# Edge-strand recognition of a pentapeptide repeat protein

The target is a pentapeptide repeat-containing protein from the Terrabacteria group, possibly a single domain of it, and the binder is a 68-residue miniprotein. Nothing here was measured: every structure and outcome is a computed prediction.

Target: MTAEELLQRYAAGERDFSGVNLRGAKLQDAELRGINLNGADLSGADLSGADLSGYGYAQRIEPAYSDLSDANLRNANLSWANLEFVDFNRSDLSGADLSFANCEGTYFNDSILIGADFTNVKGGYSLDGADTGFDMES

Starting design: MKRKLRVLMVRAEPIYDENGNEVATRYTVRLRDEETGEEVERVVEGPPSNEEPSSSLKEILERVRALQ

Backbone model:
């Protein structure tokens, strides 16, 4: 699936893009709130400045979370992205650039974060079971 | 007796001076003691987001480990 096709279908109201191949897709500044990309291949995609945020519970707009769980995000560019209420559980974010992203309410549980760049990430995010490559016992 | 701590959550919040300038980032790290189940918090500070920072996740966790 191309970035152009994704954006056209999303603008037409489609939200379920689970399992799609978006490897290397150019999605800078894309407006993708509430999207389902569960199990998608986004490796090497440029999502810099994109809005992938879920709606949370206070907005009463479904879904509360954008679903990027079980996804391949190796070396993806997520810098400056709005990732509020995004589910990355069990996703591979190895080498991803998350610098300057807003991660309020973001879940990285059981994800792979080896080499991921969290420079100036803001918000409160969950890391339970995540592999950061860092050993607290050393 | 060494504590074995597992990272559960990180929160990064900007700190502003009275003129509204960001002067630091506060990192609050929540951990669980794997032997007792006790949850603990550790707070470290880093540079503001408008400076060349190296506030990588590894560096934040290194500072937290150093507090043990």
């Amino acid at each position: 699936m191309t970035a152009e096709e994704l954006l056209q279908r999303y603008a037409a109201g489609e939200r379920d893009f689970s399992g799609v191949n978006l490897r290397g897709a150019k999605l800078q500044d894309a407006e993708l709130r509430g999207i389902n990309l569960n199990g998608a291949d986004l490796s090497g995609a440029d999502l810099s400045g994109a809005d992938l945020s879920g709606y949370g519970y206070a907005q009463r707009i479904e879904p509360a979370y954008s679903d990027l769980s079980d996804a391949n995000l190796r070396n993806a560019n997520l810098s400056w992205a709005n990732l509020e209420f995004v589910d990355f559980n069990r996703s591979d974010l190895s080498g991803a650039d998350l610098s300057f992203a807003n991660c309020e309410g973001t879940y990285f549980n059981d994800s792979i974060l080896i080499g991921a760049d969290f420079t100036n990430v803001k918000g409160g995010y969950s890391l339970d079971g995540a592999d950061t490559g860092f050993d607290m016992e050393s | 007796m060494k504590r074995k701590l597992r990272v559960l959550m990180v929160r990064a919040e900007p700190i502003y001076d009275e003129n509204g300038n960001e002067v630091a980032t506060r990192y609050t790290v929540r951990l669980r003691d794997e032997e007792t189940g006790e949850e603990v918090e550790r707070v470290v500070e880093g540079p503001p987001s408008n400076e060349e920072p190296s506030s990588s996740l590894k560096e934040i966790l290194e500072r937290v480990r150093a507090l043990q």

Residues numbered 100 or higher below are the target's; the rest are the binder's. The binder's first strand pairs with the target through backbone hydrogen bonds from Leu8, Val10 and Ala12 to the stretch between Gly123 and Asp128. Arg6 and Arg11 form salt bridges with Asp128 and Glu104. Alongside, the binder's helix covers a hydrophobic patch that includes Phe118, Leu127, Phe134 and Met136.

Each trial applies swaps to the reference, the best design so far, which is initially the starting design.

## Trial 1: Arg11Lys + Leu57Tyr

Arg11 pairs with Glu104 and rests on Gly124, while Leu57 contacts Phe118, Leu127 and Thr132. The variant is far inferior by the score, and no reliable binding pose emerges. Lysine keeps the charge but has less reach, and tyrosine may crowd the hydrophobic patch; either could be responsible.

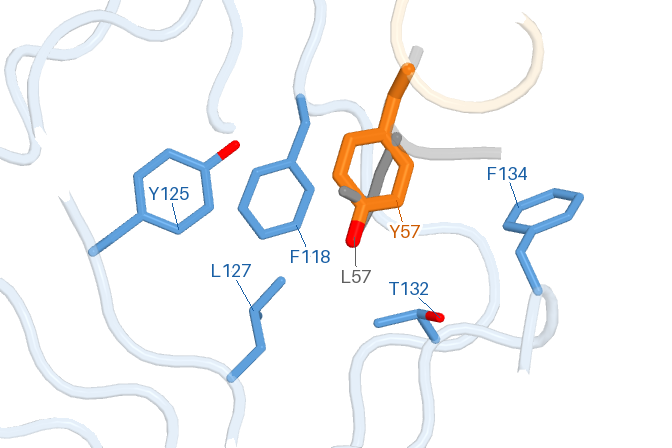
Leu57Tyr near target Phe118, Leu127 and Thr132, with the old side chain gray, the new one orange and target residues blue. These views use one predicted model apiece and draw its polar contacts as dashes; the text goes by what most predictions agree on, which may be fewer bonds.

## Trial 2: Val10Met + Arg11Ser

Val10 lies against Tyr125, next to the salt-bridging Arg11. By the score, this pair is greatly inferior. Met10 keeps the Tyr125 contacts, but Ser11 only brushes Gly123 and Gly124. The lost bridge to Glu104 is a plausible cause, though methionine also favors strands less than valine does.

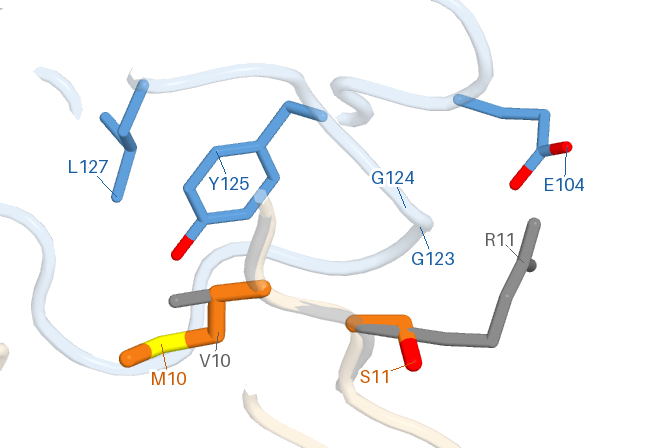
Val10Met + Arg11Ser with target Glu104, Gly124 and Tyr125.

## Trial 3: Ala12Tyr + Ser49Phe

Ala12 bonds to the Gly123 backbone, and loop residue Ser49 touches Asn120. The score rates the result inferior. Both contacts survive and Tyr12 adds one with Lys122, so the contacts leave the decline unexplained.

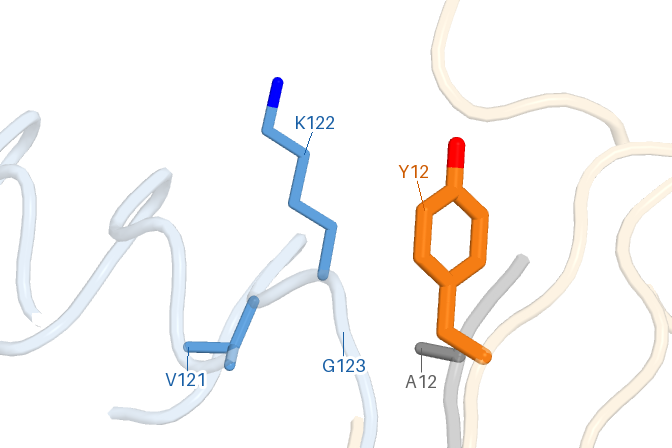
Ala12Tyr beside target Val121, Lys122 and Gly123.

## Trial 4: Leu8His + Arg11Asn

Leu8 makes backbone bonds to Leu127 and Asp128, and Arg11 bridges to Glu104. This design is inferior by the score. His8 preserves the pairing and Asn11 bonds to the Gly124 backbone, but both arginine bridges, including that of Arg6, disappear. A neutral hydrogen bond may be a poor substitute for charge pairing.

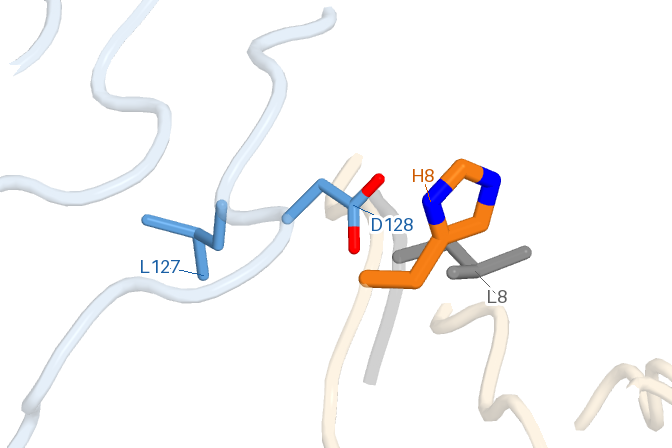
Leu8His beside target Leu127 and Asp128.

## Trial 5: Ala12Ser + Val44Leu

Ala12 pairs with Gly123; Val44, on the third strand, has no lasting target contact. The variant is superior by the score and becomes the reference, carrying both swaps forward. Ser12 keeps the same backbone bond and Leu44 stays off the target. The contacts do not explain the gain, which might arise within the binder's own fold.

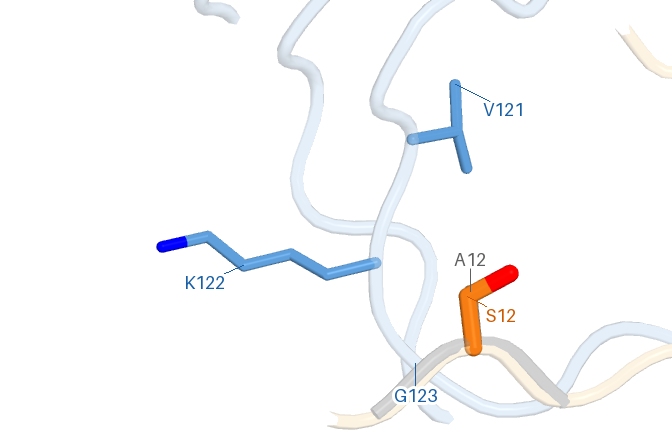
Ala12Ser beside target Val121, Lys122 and Gly123.

## Trial 6: Val10Phe + Ser55Ala

Val10 now touches both Tyr125 and Leu127, whereas Ser55 has no regular partner. The outcome is inferior by the score. Phe10 retains Tyr125 but loses Leu127, and Ala55 gains nothing. The ring may fit this space less well than compact valine.

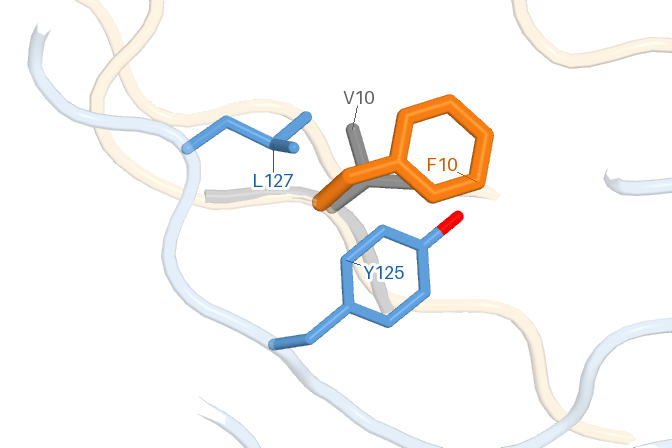
Val10Phe against target Tyr125 and Leu127.

## Trial 7: Ser12Ala + Thr25Ile

Ser12 holds the Gly123 backbone, and Thr25 on the second strand stays clear of the target. The score is essentially unchanged, so the reference stands. Ala12 keeps the bond, while Ile25 and Pro14 meet Lys122. Neither the serine hydroxyl nor extra packing on this lysine appears important.

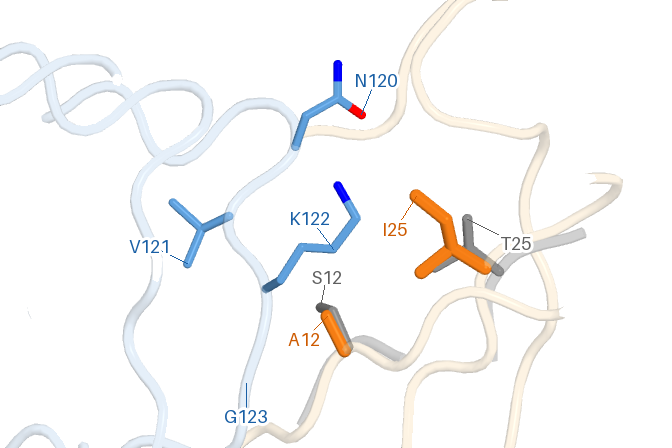
Ser12Ala + Thr25Ile near target Asn120, Lys122 and Gly123.

## Trial 8: Arg6Lys + Glu62Leu

Arg6 bridges to Asp128, and Glu62 leans on Phe134. The variant draws level with the reference, which is retained. Lys6 loses the bridge, and Leu62 still meets Phe134. Either both positions are tolerant or a loss and a gain cancel.

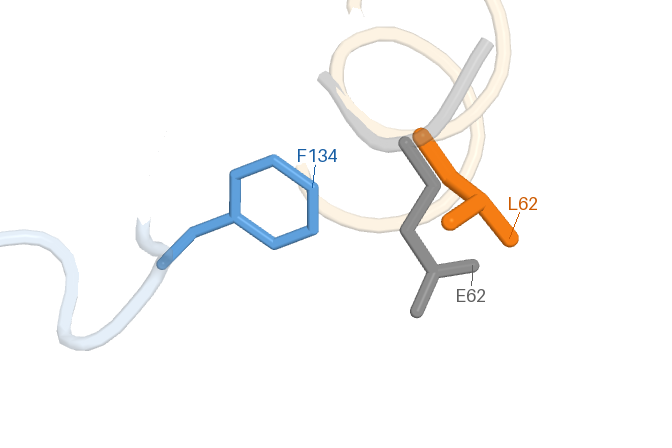
Glu62Leu beside target Phe134.

## Trial 9: Leu57Gln + Leu61Gln

Leu57 covers Phe118 and Leu127, and Leu61 covers Phe134 and Met136. The double swap proves far inferior by the score, with no dependable placement of the binder. Glutamine is near leucine in size, so the likely cost is burying polar amides against a nonpolar surface.

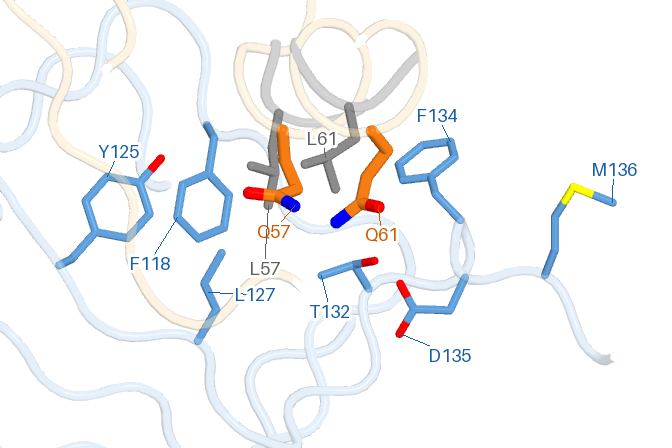
Leu57Gln + Leu61Gln near target Phe118, Leu127, Phe134 and Met136.

## Trial 10: Met9Leu + Val10Trp

Met9 grazes Tyr125, Ser126 and Leu127, while Val10 nestles against Tyr125 and Leu127. By the score, the design is markedly inferior, and its pose is uncertain. Tryptophan's bulk may prevent the strands from pairing, although Leu9 could contribute.

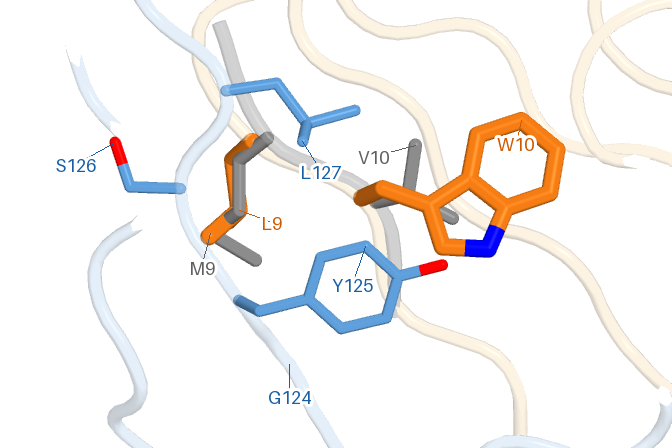
Met9Leu + Val10Trp along target Gly124 to Leu127.

## Trial 11: Met9Glu + Gly37Asp

Met9 touches the target strand only lightly, and Gly37 has no stable contact. The score hardly moves, and neither swap is kept. Glu9 skims the same strand and Asp37 remains unengaged, suggesting that both sites are exposed enough to accept a charge.

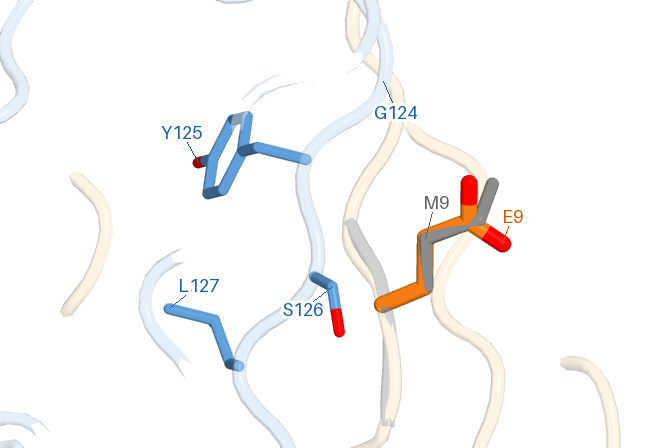
Met9Glu along target Gly124 to Leu127.

## Trial 12: Leu31Gly + Leu61Gly

Leu31 just reaches Met136 from the second strand, while Leu61 sits on Phe134 and Met136. The result is far inferior by the score. Neither glycine engages the target, and Val7 and Leu57 both lose Leu127. Removing these side chains probably hollows out the interface and loosens the binder's fold.

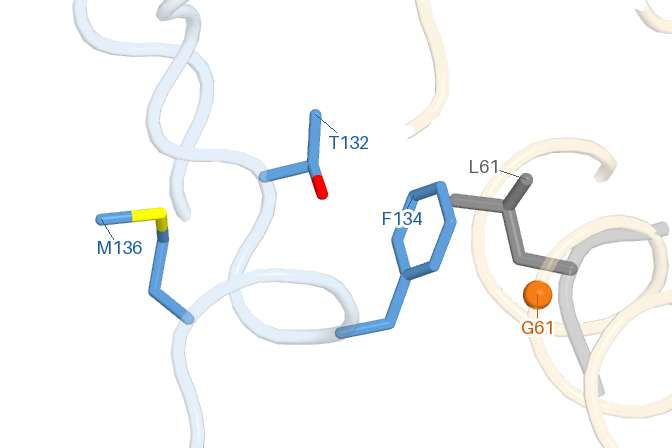
Leu61Gly near target Thr132, Phe134 and Met136.

## Trial 13: Ser55Asp + Leu57Phe

Ser55 has no steady partner, and Leu57 rests on Phe118 and Leu127. The score finds this variant inferior. Asp55 stays unengaged, while Phe57 keeps both contacts and adds Thr132. More contact need not mean a better fit: the ring may be awkward here, or aspartate may disturb the loop.

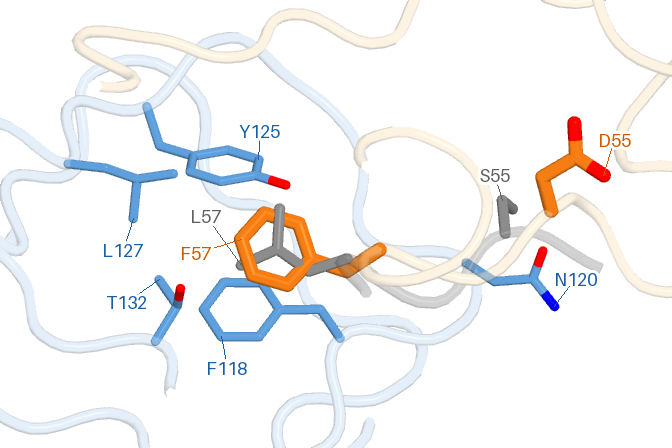
Ser55Asp + Leu57Phe near target Phe118, Asn120, Leu127 and Thr132.

## Trial 14: Met9Trp + Pro53Leu

Met9 skims the target strand, and Pro53 brushes Thr119 and Asn120. Together the swaps are inferior by the score. Trp9 gains no real packing despite its size, and Leu53 loses touch with the target. Losing proline's rigidity may also unsettle the loop.

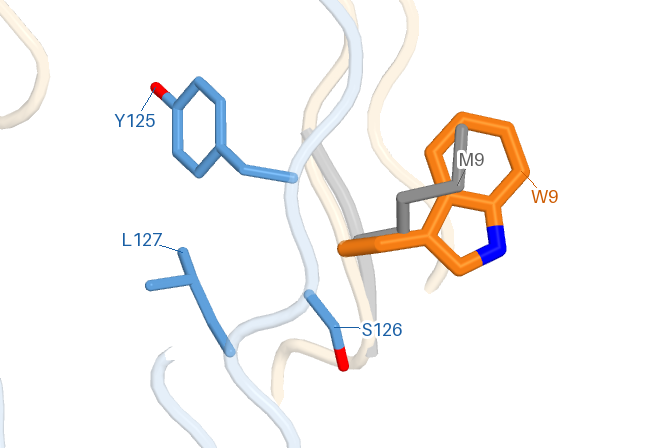
Met9Trp beside target Tyr125, Ser126 and Leu127.

## Trial 15: Ser54Lys + Ser56Thr

In the loop before the helix, Ser54 makes no lasting contact and Ser56 grazes Thr119. Superior by the score, this variant becomes the reference with both swaps. Lys54 lies against Thr119 and Asn120, while Thr56 still only grazes Thr119. Ser49 and Ser55 gain hydrogen bonds to Asn120, so a better-seated loop is the likely benefit, though the swaps cannot be credited separately.

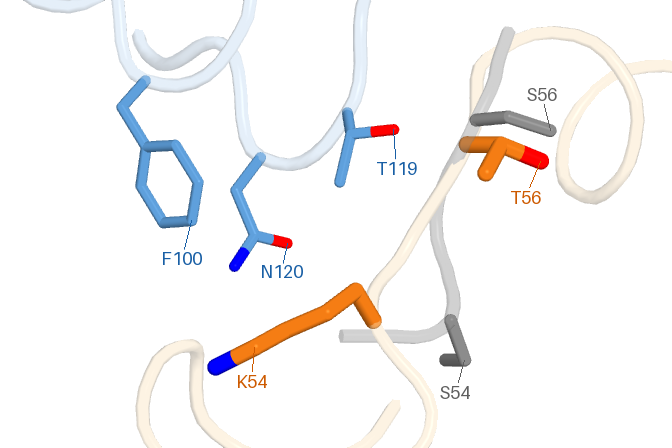
Ser54Lys + Ser56Thr near target Phe100, Thr119 and Asn120.

## Trial 16: Met9Val + Val10Ile

In the new reference, Met9 rests on Gly124 and Val10 on Tyr125. These conservative swaps are inferior by the score. Val9 meets Ser126 and Ile10 reaches Leu127, but Leu57 loses Leu127, and the Leu8–Asp128 and Ser55–Asn120 backbone bonds vanish. Even one added carbon at position 10 may displace its neighbors.

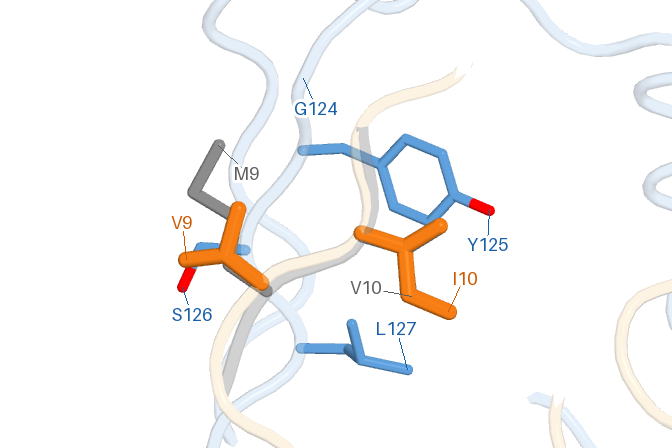
Met9Val + Val10Ile along target Gly124 to Leu127.

## Trial 17: Arg32Tyr + Leu57Met

Arg32 now bridges to Asp128, and Leu57 contacts Phe118 and Leu127. The score marks the pair as inferior. Tyr32 gives up the bridge, while Met57 keeps both partners and adds Tyr125. The lost charge pair or methionine's greater flexibility could account for the drop.

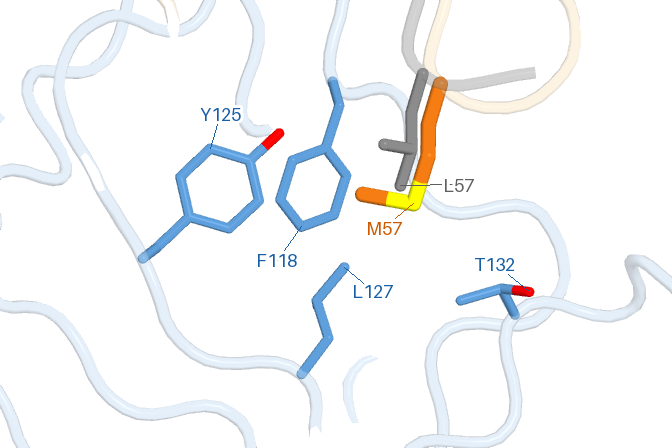
Leu57Met among target Phe118, Tyr125, Leu127 and Thr132.

## Trial 18: Ser12Ala + Pro48Ala

Ser12 bonds to Gly123, and Pro48 has no consistent target contact. The score shows no real difference, and the reference is kept. Ala12 preserves the backbone bond and Ala48 stays clear. Alanine again serves as well as serine, hinting that Leu44 mattered more in trial 5.

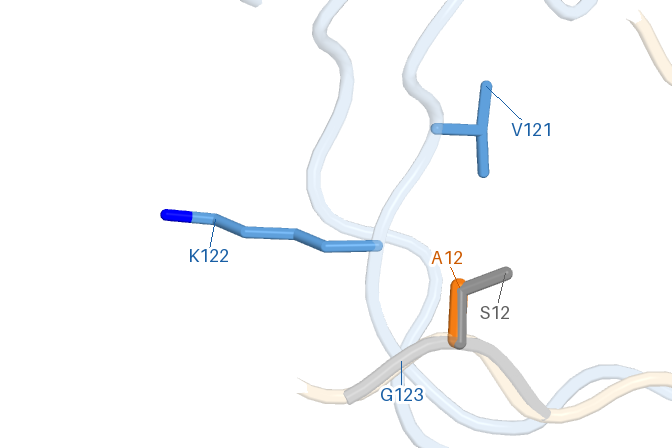
Ser12Ala beside target Val121, Lys122 and Gly123.

## What the target wants from a binder

The best design comes from trial 15 and carries Ala12Ser + Val44Leu + Ser54Lys + Ser56Thr. It is superior to the start by the score, and its interface is predicted with confidence.

Final design: MKRKLRVLMVRSEPIYDENGNEVATRYTVRLRDEETGEEVERVLEGPPSNEEPKSTLKEILERVRALQ

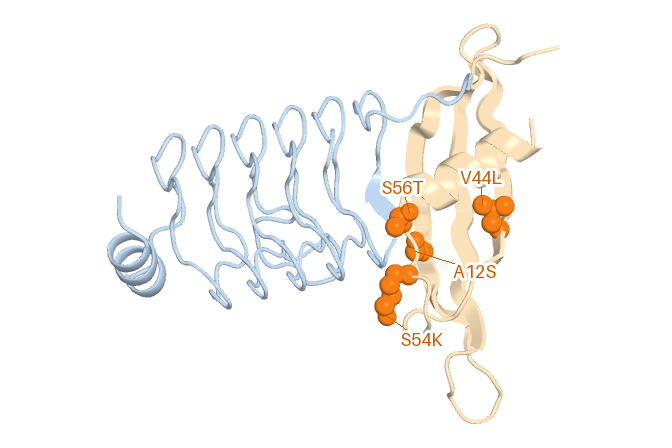
The final complex, with the target pale blue, the binder pale orange and side chains that differ from the start as orange spheres.

Because every trial combines two swaps, preferences at single positions are inferences. The predictions favor a strand paired with the target's Gly123 to Asp128 through binder positions 8, 10 and 12, with compact valine at 10, arginine at 11 facing Glu104, and small serine or alanine at 12. On the helix, they favor leucines at 57 and 61 over Phe118, Leu127 and Phe134. Lys54 with Thr56 appears to seat the loop against Thr119 and Asn120. A positive charge near Asp128 may help, though the Arg6 bridge seems dispensable.

The predictions disfavor larger residues at 10, replacement of Arg11, and polar, aromatic or absent side chains in place of the two helix leucines. Added bulk often makes new contacts without improving the design, so close fit appears to count for more than contact area.